Shaping a nanobody against a DUF2690 domain-containing protein

A histidine, with a ring that can both pack and hydrogen-bond, sits on a loop of this target, a DUF2690 domain-containing protein from Actinomycetes. The binder is a nanobody of 123 residues. All structures and effects described here come from computation, not from experiment.

Target sequence: MRVLAASVATAGLLLLPATSAHAATAQPASTGPCYTSPSQKNCDRQDPIKQGCNADAVTVAGFTVTRPWGKIELRWSNHCKTNWTRFTAAYESTWAVNVERQSPHLQVGEAVEIAAGGQHYTDMVYAPGPAQACANDVNSDNGACTGYTK

Starting nanobody: QVQLQESGGGLVQAGGSLRLSCTASGRTSGILAMGWFRQAPGKEREFVATVFWYSSGADYADSVKGRFTISRDNAKNTVYLQMNSLKPEDTAVYYCAASRFFSMTEESDVDYWGQGTQVTVSS

Computed backbone of the complex, before any changes:
Amino acid sequence: MRVLAASVATAGLLLLPATSAHAATAQPASTGPCYTSPSQKNCDRQDPIKQGCNADAVTVAGFTVTRPWGKIELRWSNHCKTNWTRFTAAYESTWAVNVERQSPHLQVGEAVEIAAGGQHYTDMVYAPGPAQACANDVNSDNGACTGYTK
Amino acid sequence: QVQLQESGGGLVQAGGSLRLSCTASGRTSGILAMGWFRQAPGKEREFVATVFWYSSGADYADSVKGRFTISRDNAKNTVYLQMNSLKPEDTAVYYCAASRFFSMTEESDVDYWGQGTQVTVSS
């Protein structure tokens, strides 16, 4: 199932805590349906918030790319053994945002319109091994990947 | 609107090779994957190969791994399918496909289809 995130353009006074469209603040901690042993591969292409994998998520140290045009973070859930990409755009464009598992090869992501200052996260890959996060502006040469973890 | 134009189909003897190409035109910004599906007579259309615009790598159906190679030329909005060691079982209409998603291994992933080009492999 494809995930299309609508960019939210906020004007004026909306710098206060706005609830995101995915509103995951009440999810039970620690477990999600996709990471049950031994078939953690069924987390591929699943939403990290709906599956509860975001509850223990961290940005992998050394796997953030910061540029004037945006910030790319490789996210990791230890209990799900999954990675996904979180991207923050400095300006409005259509951005190609993906996470990539090196072996066996799998990419998850999409082209999405993101407003200036907006954020997008991809669905997950099950990736206890090497993975990387990427974002690219489809309308310019701005883009990068974090490089693969080890 | 995106239009996909295939070329390179034809008749070839078993063991031979063909190279298909597909060029995308129109509003092509936002295409993240292009590739090929095929449909043999009386069968459902099946995934063959996909390549991605902003990342490395390619995906292949198990039945073609080691024999088919997909490649891309981003400047021309074109993908190529090099088909080697062809078998009669590879006989099908080959459809170029494109997607605004990085996942294009099922028909439901496809946003744009070409008209198809016939590949016939004789024994």

Residues are numbered sequentially along each chain, not by an antibody scheme. Each mutant carries one substitution and is compared with the current lead, which is at first the starting nanobody.

Does asparagine in place of the binder's Leu32, in CDR1, improve binding? The starting design has no reliable pose, so the leucine has no known partners. No, the prediction is a regression. The mutant is not placed reliably either, leaving no contacts to explain the result.

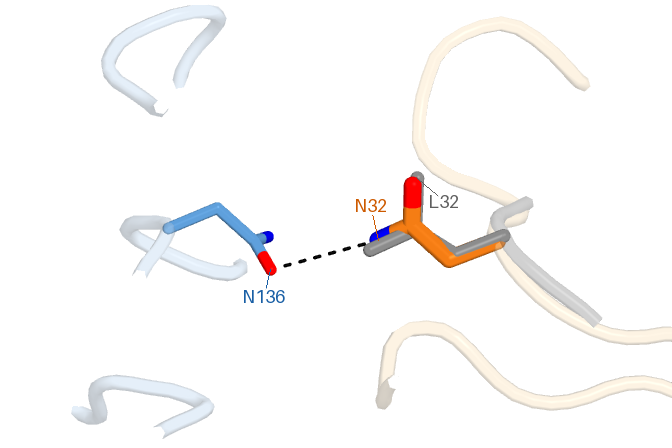
Asparagine (orange) in place of Leu32 (gray, overlaid on the new pose), with the target's Asn136 in blue. Here and below, any dashes link polar atoms that lie close in one sampled model; only those that persist from model to model count as bonds in the text.

How would you characterise glutamine in place of the binder's Phe102, a CDR3 residue with no assignable contacts? Predicted binding is impaired. The pose stays uncertain, so we can only suspect that a polar amide is a poor stand-in for the aromatic ring.

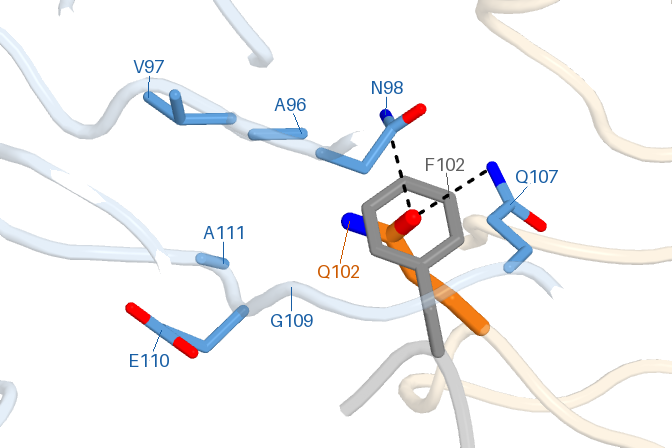
Glutamine in place of Phe102, with target residues including Ala96, Asn98, Gly109 and Glu110.

Is tryptophan in place of the binder's Phe52, in CDR2, a gain, a loss or neutral? Here too the old residue's partners are unknown. It is a predicted loss. No trustworthy pose emerges, though the result hints that aromatic character alone is not enough.

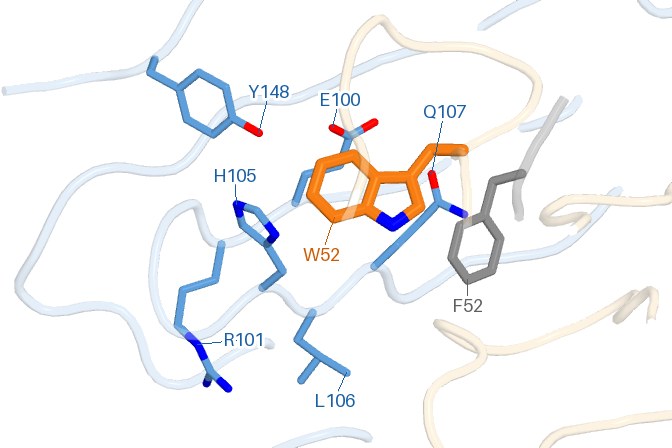
Tryptophan in place of Phe52, with target residues including Glu100, His105 and Gln107.

With leucine in place of the binder's Phe102, whose contacts remain undefined, how well is the nanobody expected to bind? Probably less well than before. The pose is still unresolved. Since polar and hydrophobic replacements both fall short, the ring itself may matter.

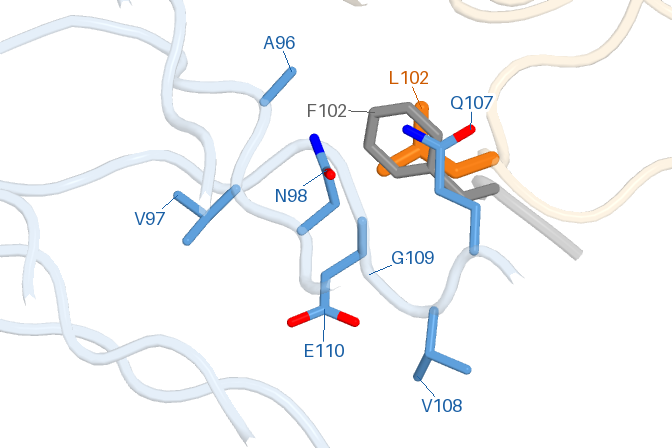
Leucine in place of Phe102, with target residues including Ala96, Asn98, Gln107 and Glu110.

What, is the predicted effect of leucine in place of the binder's Phe52, again without known partners? Negative. There is no dependable pose to inspect, but with larger and smaller side chains both behind, phenylalanine's size and shape may suit this position.

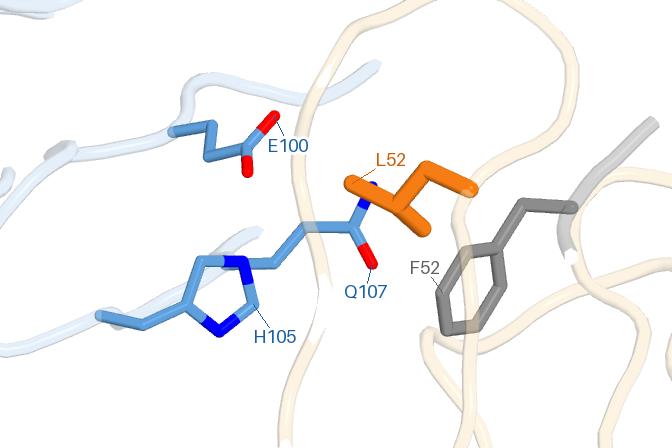
Leucine in place of Phe52, with the target's Glu100, His105 and Gln107.

Which way does predicted affinity move with valine in place of the binder's Gly57, a CDR2 residue not yet located against the target? Downward. The mutant also lacks a convincing pose. A branched, nonpolar side chain may fit poorly here, though no contacts confirm that.

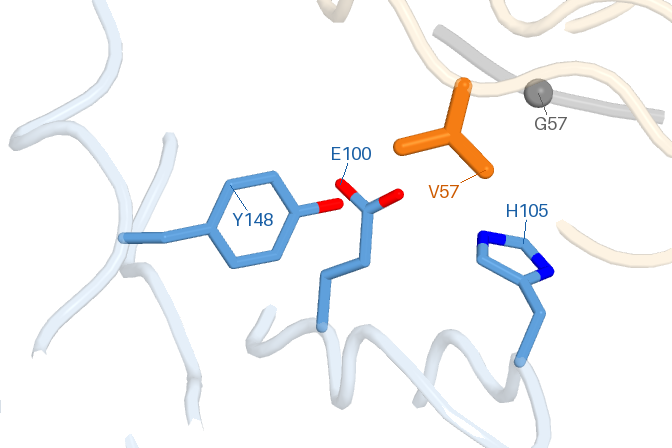
Valine in place of Gly57, with the target's Glu100, His105 and Tyr148.

Is asparagine in place of the binder's Ser99, in CDR3, an improvement? The serine has no established contacts. No, predicted binding is about the same. Asn99 makes no lasting contact with the target, which may be why the exchange matters little. The starting nanobody remains the current lead.

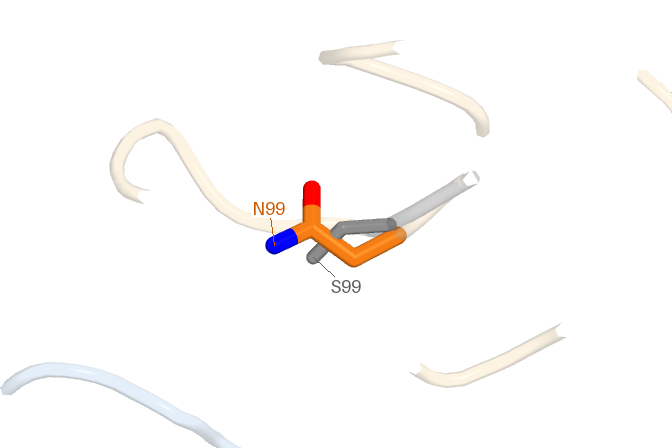
Asparagine in place of Ser99, overlaid on the new pose, with no target residue close enough to draw.

How does binding fare with histidine in place of the binder's Arg100, another CDR3 residue without defined partners? It is predicted to improve, and this mutant becomes the current lead. His100 forms a backbone-to-backbone hydrogen bond with the target's Ala111. That bond does not use the side chain, so the benefit may be indirect: losing a long, charged arginine could help the loop settle against the strand.

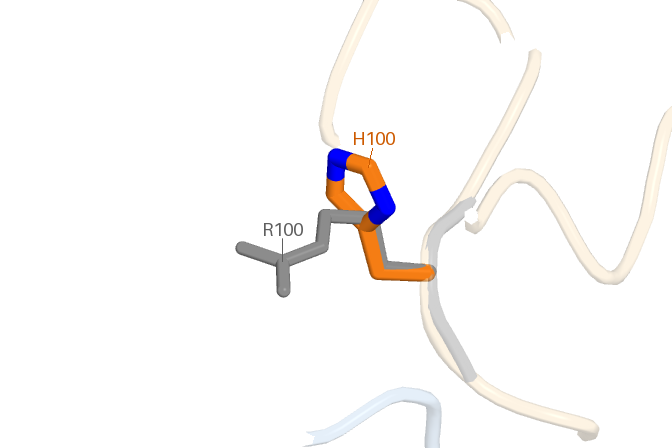
Histidine in place of Arg100, overlaid on the new pose, with no target residue close enough to draw.

Would you call aspartate in place of the binder's Tyr54 a gain, a loss or neutral? In the current lead, this CDR2 tyrosine rests against the target's Ala96, Asn136 and Val138. The prediction is a large loss. The nanobody no longer has a reliable pose, probably because a short, charged side chain cannot cover this partly hydrophobic patch as the ring does.

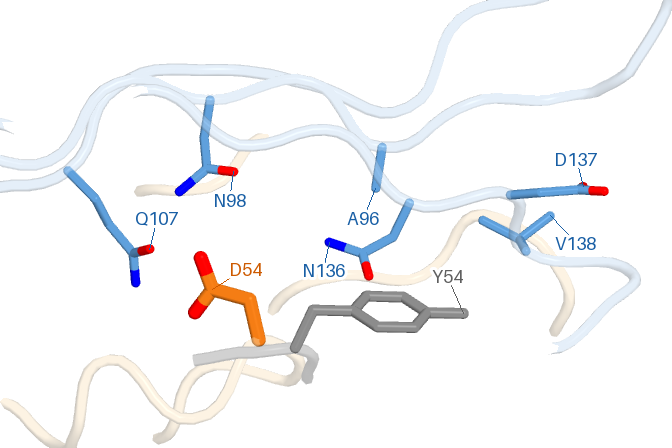
Aspartate in place of Tyr54, overlaid on the earlier pose, with target residues including Ala96, Asn136 and Val138.

How well should the nanobody bind with valine in place of its Leu32, which now packs against the target's Ala96, Glu110 and Ala111? Much better than before, by prediction, so this mutant becomes the current lead, keeping His100. Val32 only grazes Ala96 and Ala111, but contacts appear elsewhere: the binder's Phe52 meets the target's His105, Phe102 meets Glu110, and Ser103 meets Arg45. A smaller side chain seems to let the other loops close in. Given the earlier asparagine result, it may also need to be nonpolar.

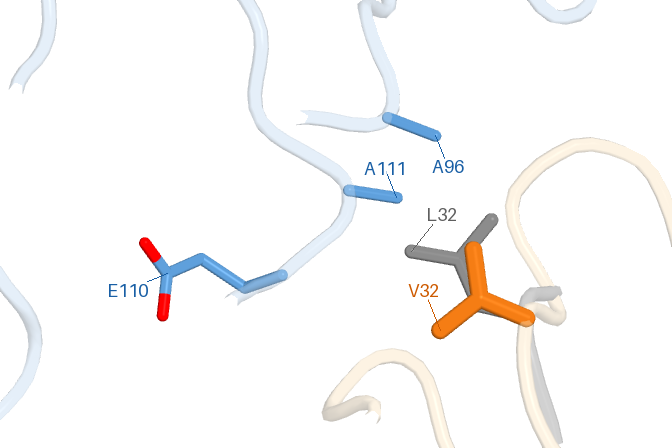
Valine in place of Leu32, with the target's Ala96, Glu110 and Ala111.

What is the predicted effect of serine in place of the binder's Gly57, which just brushes the target's His105? Positive, and the serine joins Val32 and His100 in the current lead. Ser57 hydrogen-bonds to the target's Glu100, His105 and Gln107 and packs against His105, as the binder's Asp59 now does too. A small hydroxyl likely suits this polar cluster, offering bonds that neither glycine nor valine can make with a side chain.

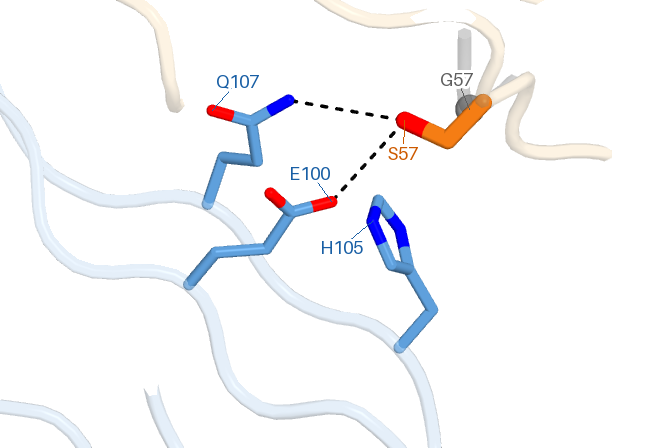
Serine in place of Gly57, with the target's Glu100, His105 and Gln107.

Where does predicted affinity go with valine in place of the binder's Ser103, a CDR3 residue lying against the target's Arg45? Sharply downward. The nanobody adopts a different pose, in which Val103 packs on the target's Glu100 and Gln107 and makes a backbone hydrogen bond to Gln107. The earlier arrangement may need something small and polar beside the arginine, and the new contacts evidently do not make up for losing it.

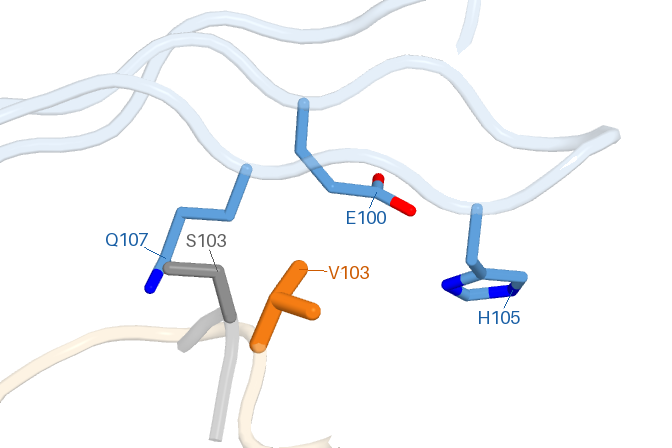
Valine in place of Ser103, overlaid on the new pose, with the target's Glu100, His105 and Gln107.

Does threonine improve binding in place of the binder's Ala58, a CDR2 residue with no steady hold on the target? No, the prediction is neither better nor worse, and the alanine stays. Thr58 makes only glancing contact with the target's His105, suggesting a position at the margin of the interface.

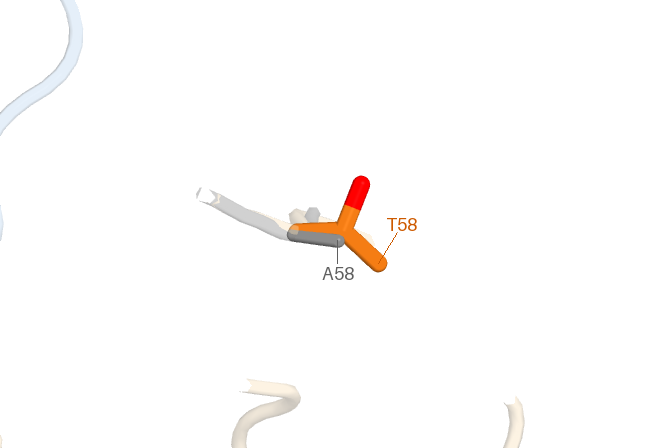
Threonine in place of Ala58, with no target residue close enough to draw.

How would you describe binding with arginine in place of the binder's Asp109, a CDR3 residue in faint contact with the target's Arg45? Severely impaired, in the model. The pose changes, and Arg109 finds no steady partner. Reversing the charge near Arg45 could replace attraction with repulsion, though losing the aspartate may be enough on its own.

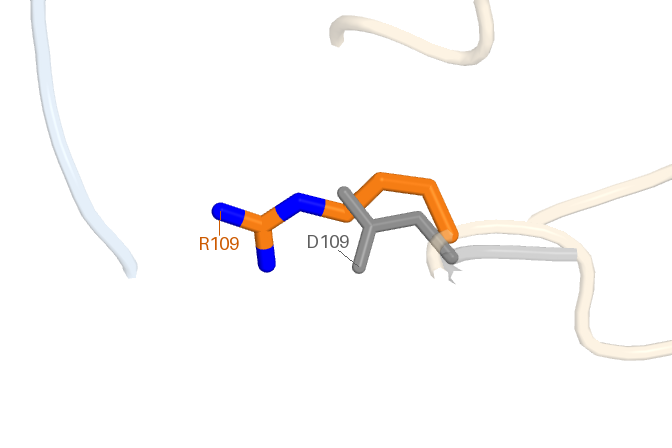
Arginine in place of Asp109, overlaid on the new pose, with no target residue close enough to draw.

Is serine in place of that same Asp109, at the edge of the target's Arg45, a gain, a loss or neutral? A large predicted loss. Ser109 has no stable target contact, and the pose shifts. The binder's Ser29 and Gly30 reach the target's Ser140, and Val32 reaches Asn136, but Phe52 leaves His105 and Gln107, and Tyr54 leaves Ala96. Since a neutral replacement also does badly, the aspartate itself seems important, perhaps by attracting Arg45 or shaping CDR3. Its slight contact alone does not explain so large an effect.

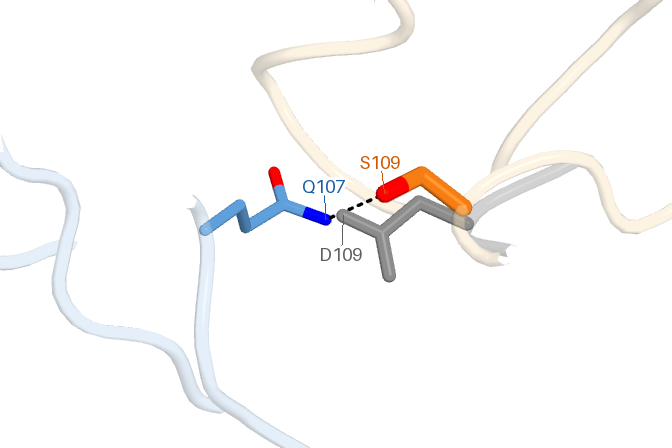
Serine in place of Asp109, overlaid on the new pose, with the target's Gln107.

The best design overall carries valine in place of Leu32, serine in place of Gly57 and histidine in place of Arg100. It is predicted to bind far better than the starting nanobody, and its modelled interface is confident.

Final nanobody: QVQLQESGGGLVQAGGSLRLSCTASGRTSGIVAMGWFRQAPGKEREFVATVFWYSSSADYADSVKGRFTISRDNAKNTVYLQMNSLKPEDTAVYYCAASHFFSMTEESDVDYWGQGTQVTVSS

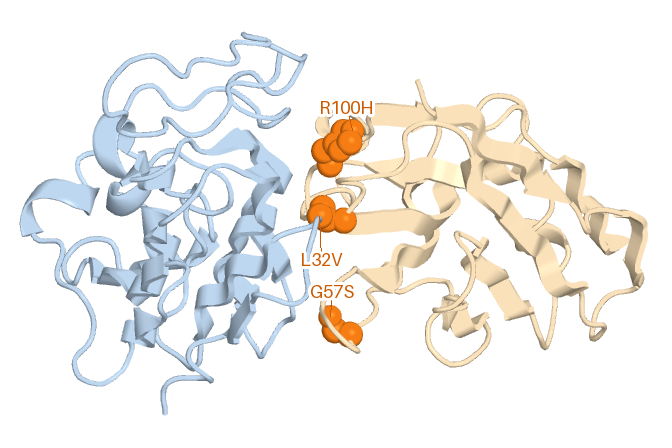
The final complex, with the target in pale blue, the binder in pale orange and the substituted side chains as orange spheres.

What does this target want from a binder? The predictions favor aromatic rings over its strands and backbone pairing along them. The binder's Phe102 covers the target's Ala96, Asn98 and Gln107 through Glu110, while Phe101 adds packing on Glu110. The backbones of Phe102 and His100 bond to the target's Gly109 and Ala111, respectively. The binder's Phe52 lies against His105 and Gln107, and Tyr54 against Ala96 and Asn136.

Around the target's Glu100, His105 and Gln107, the predictions favor small hydrogen-bonding side chains, supplied by the binder's Ser57 and, untested here, Ser55 and Asp59. Near the target's Arg45, they favor keeping Ser103 and Asp109, with the untested Glu106 also packing there. Binder position 32 does best with a compact, nonpolar valine, while positions 58 and 99 tolerate the substitutions tried. The predictions argue against replacing the rings at binder positions 52, 54 and 102, putting valine at 57 or 103, or removing the acid at 109.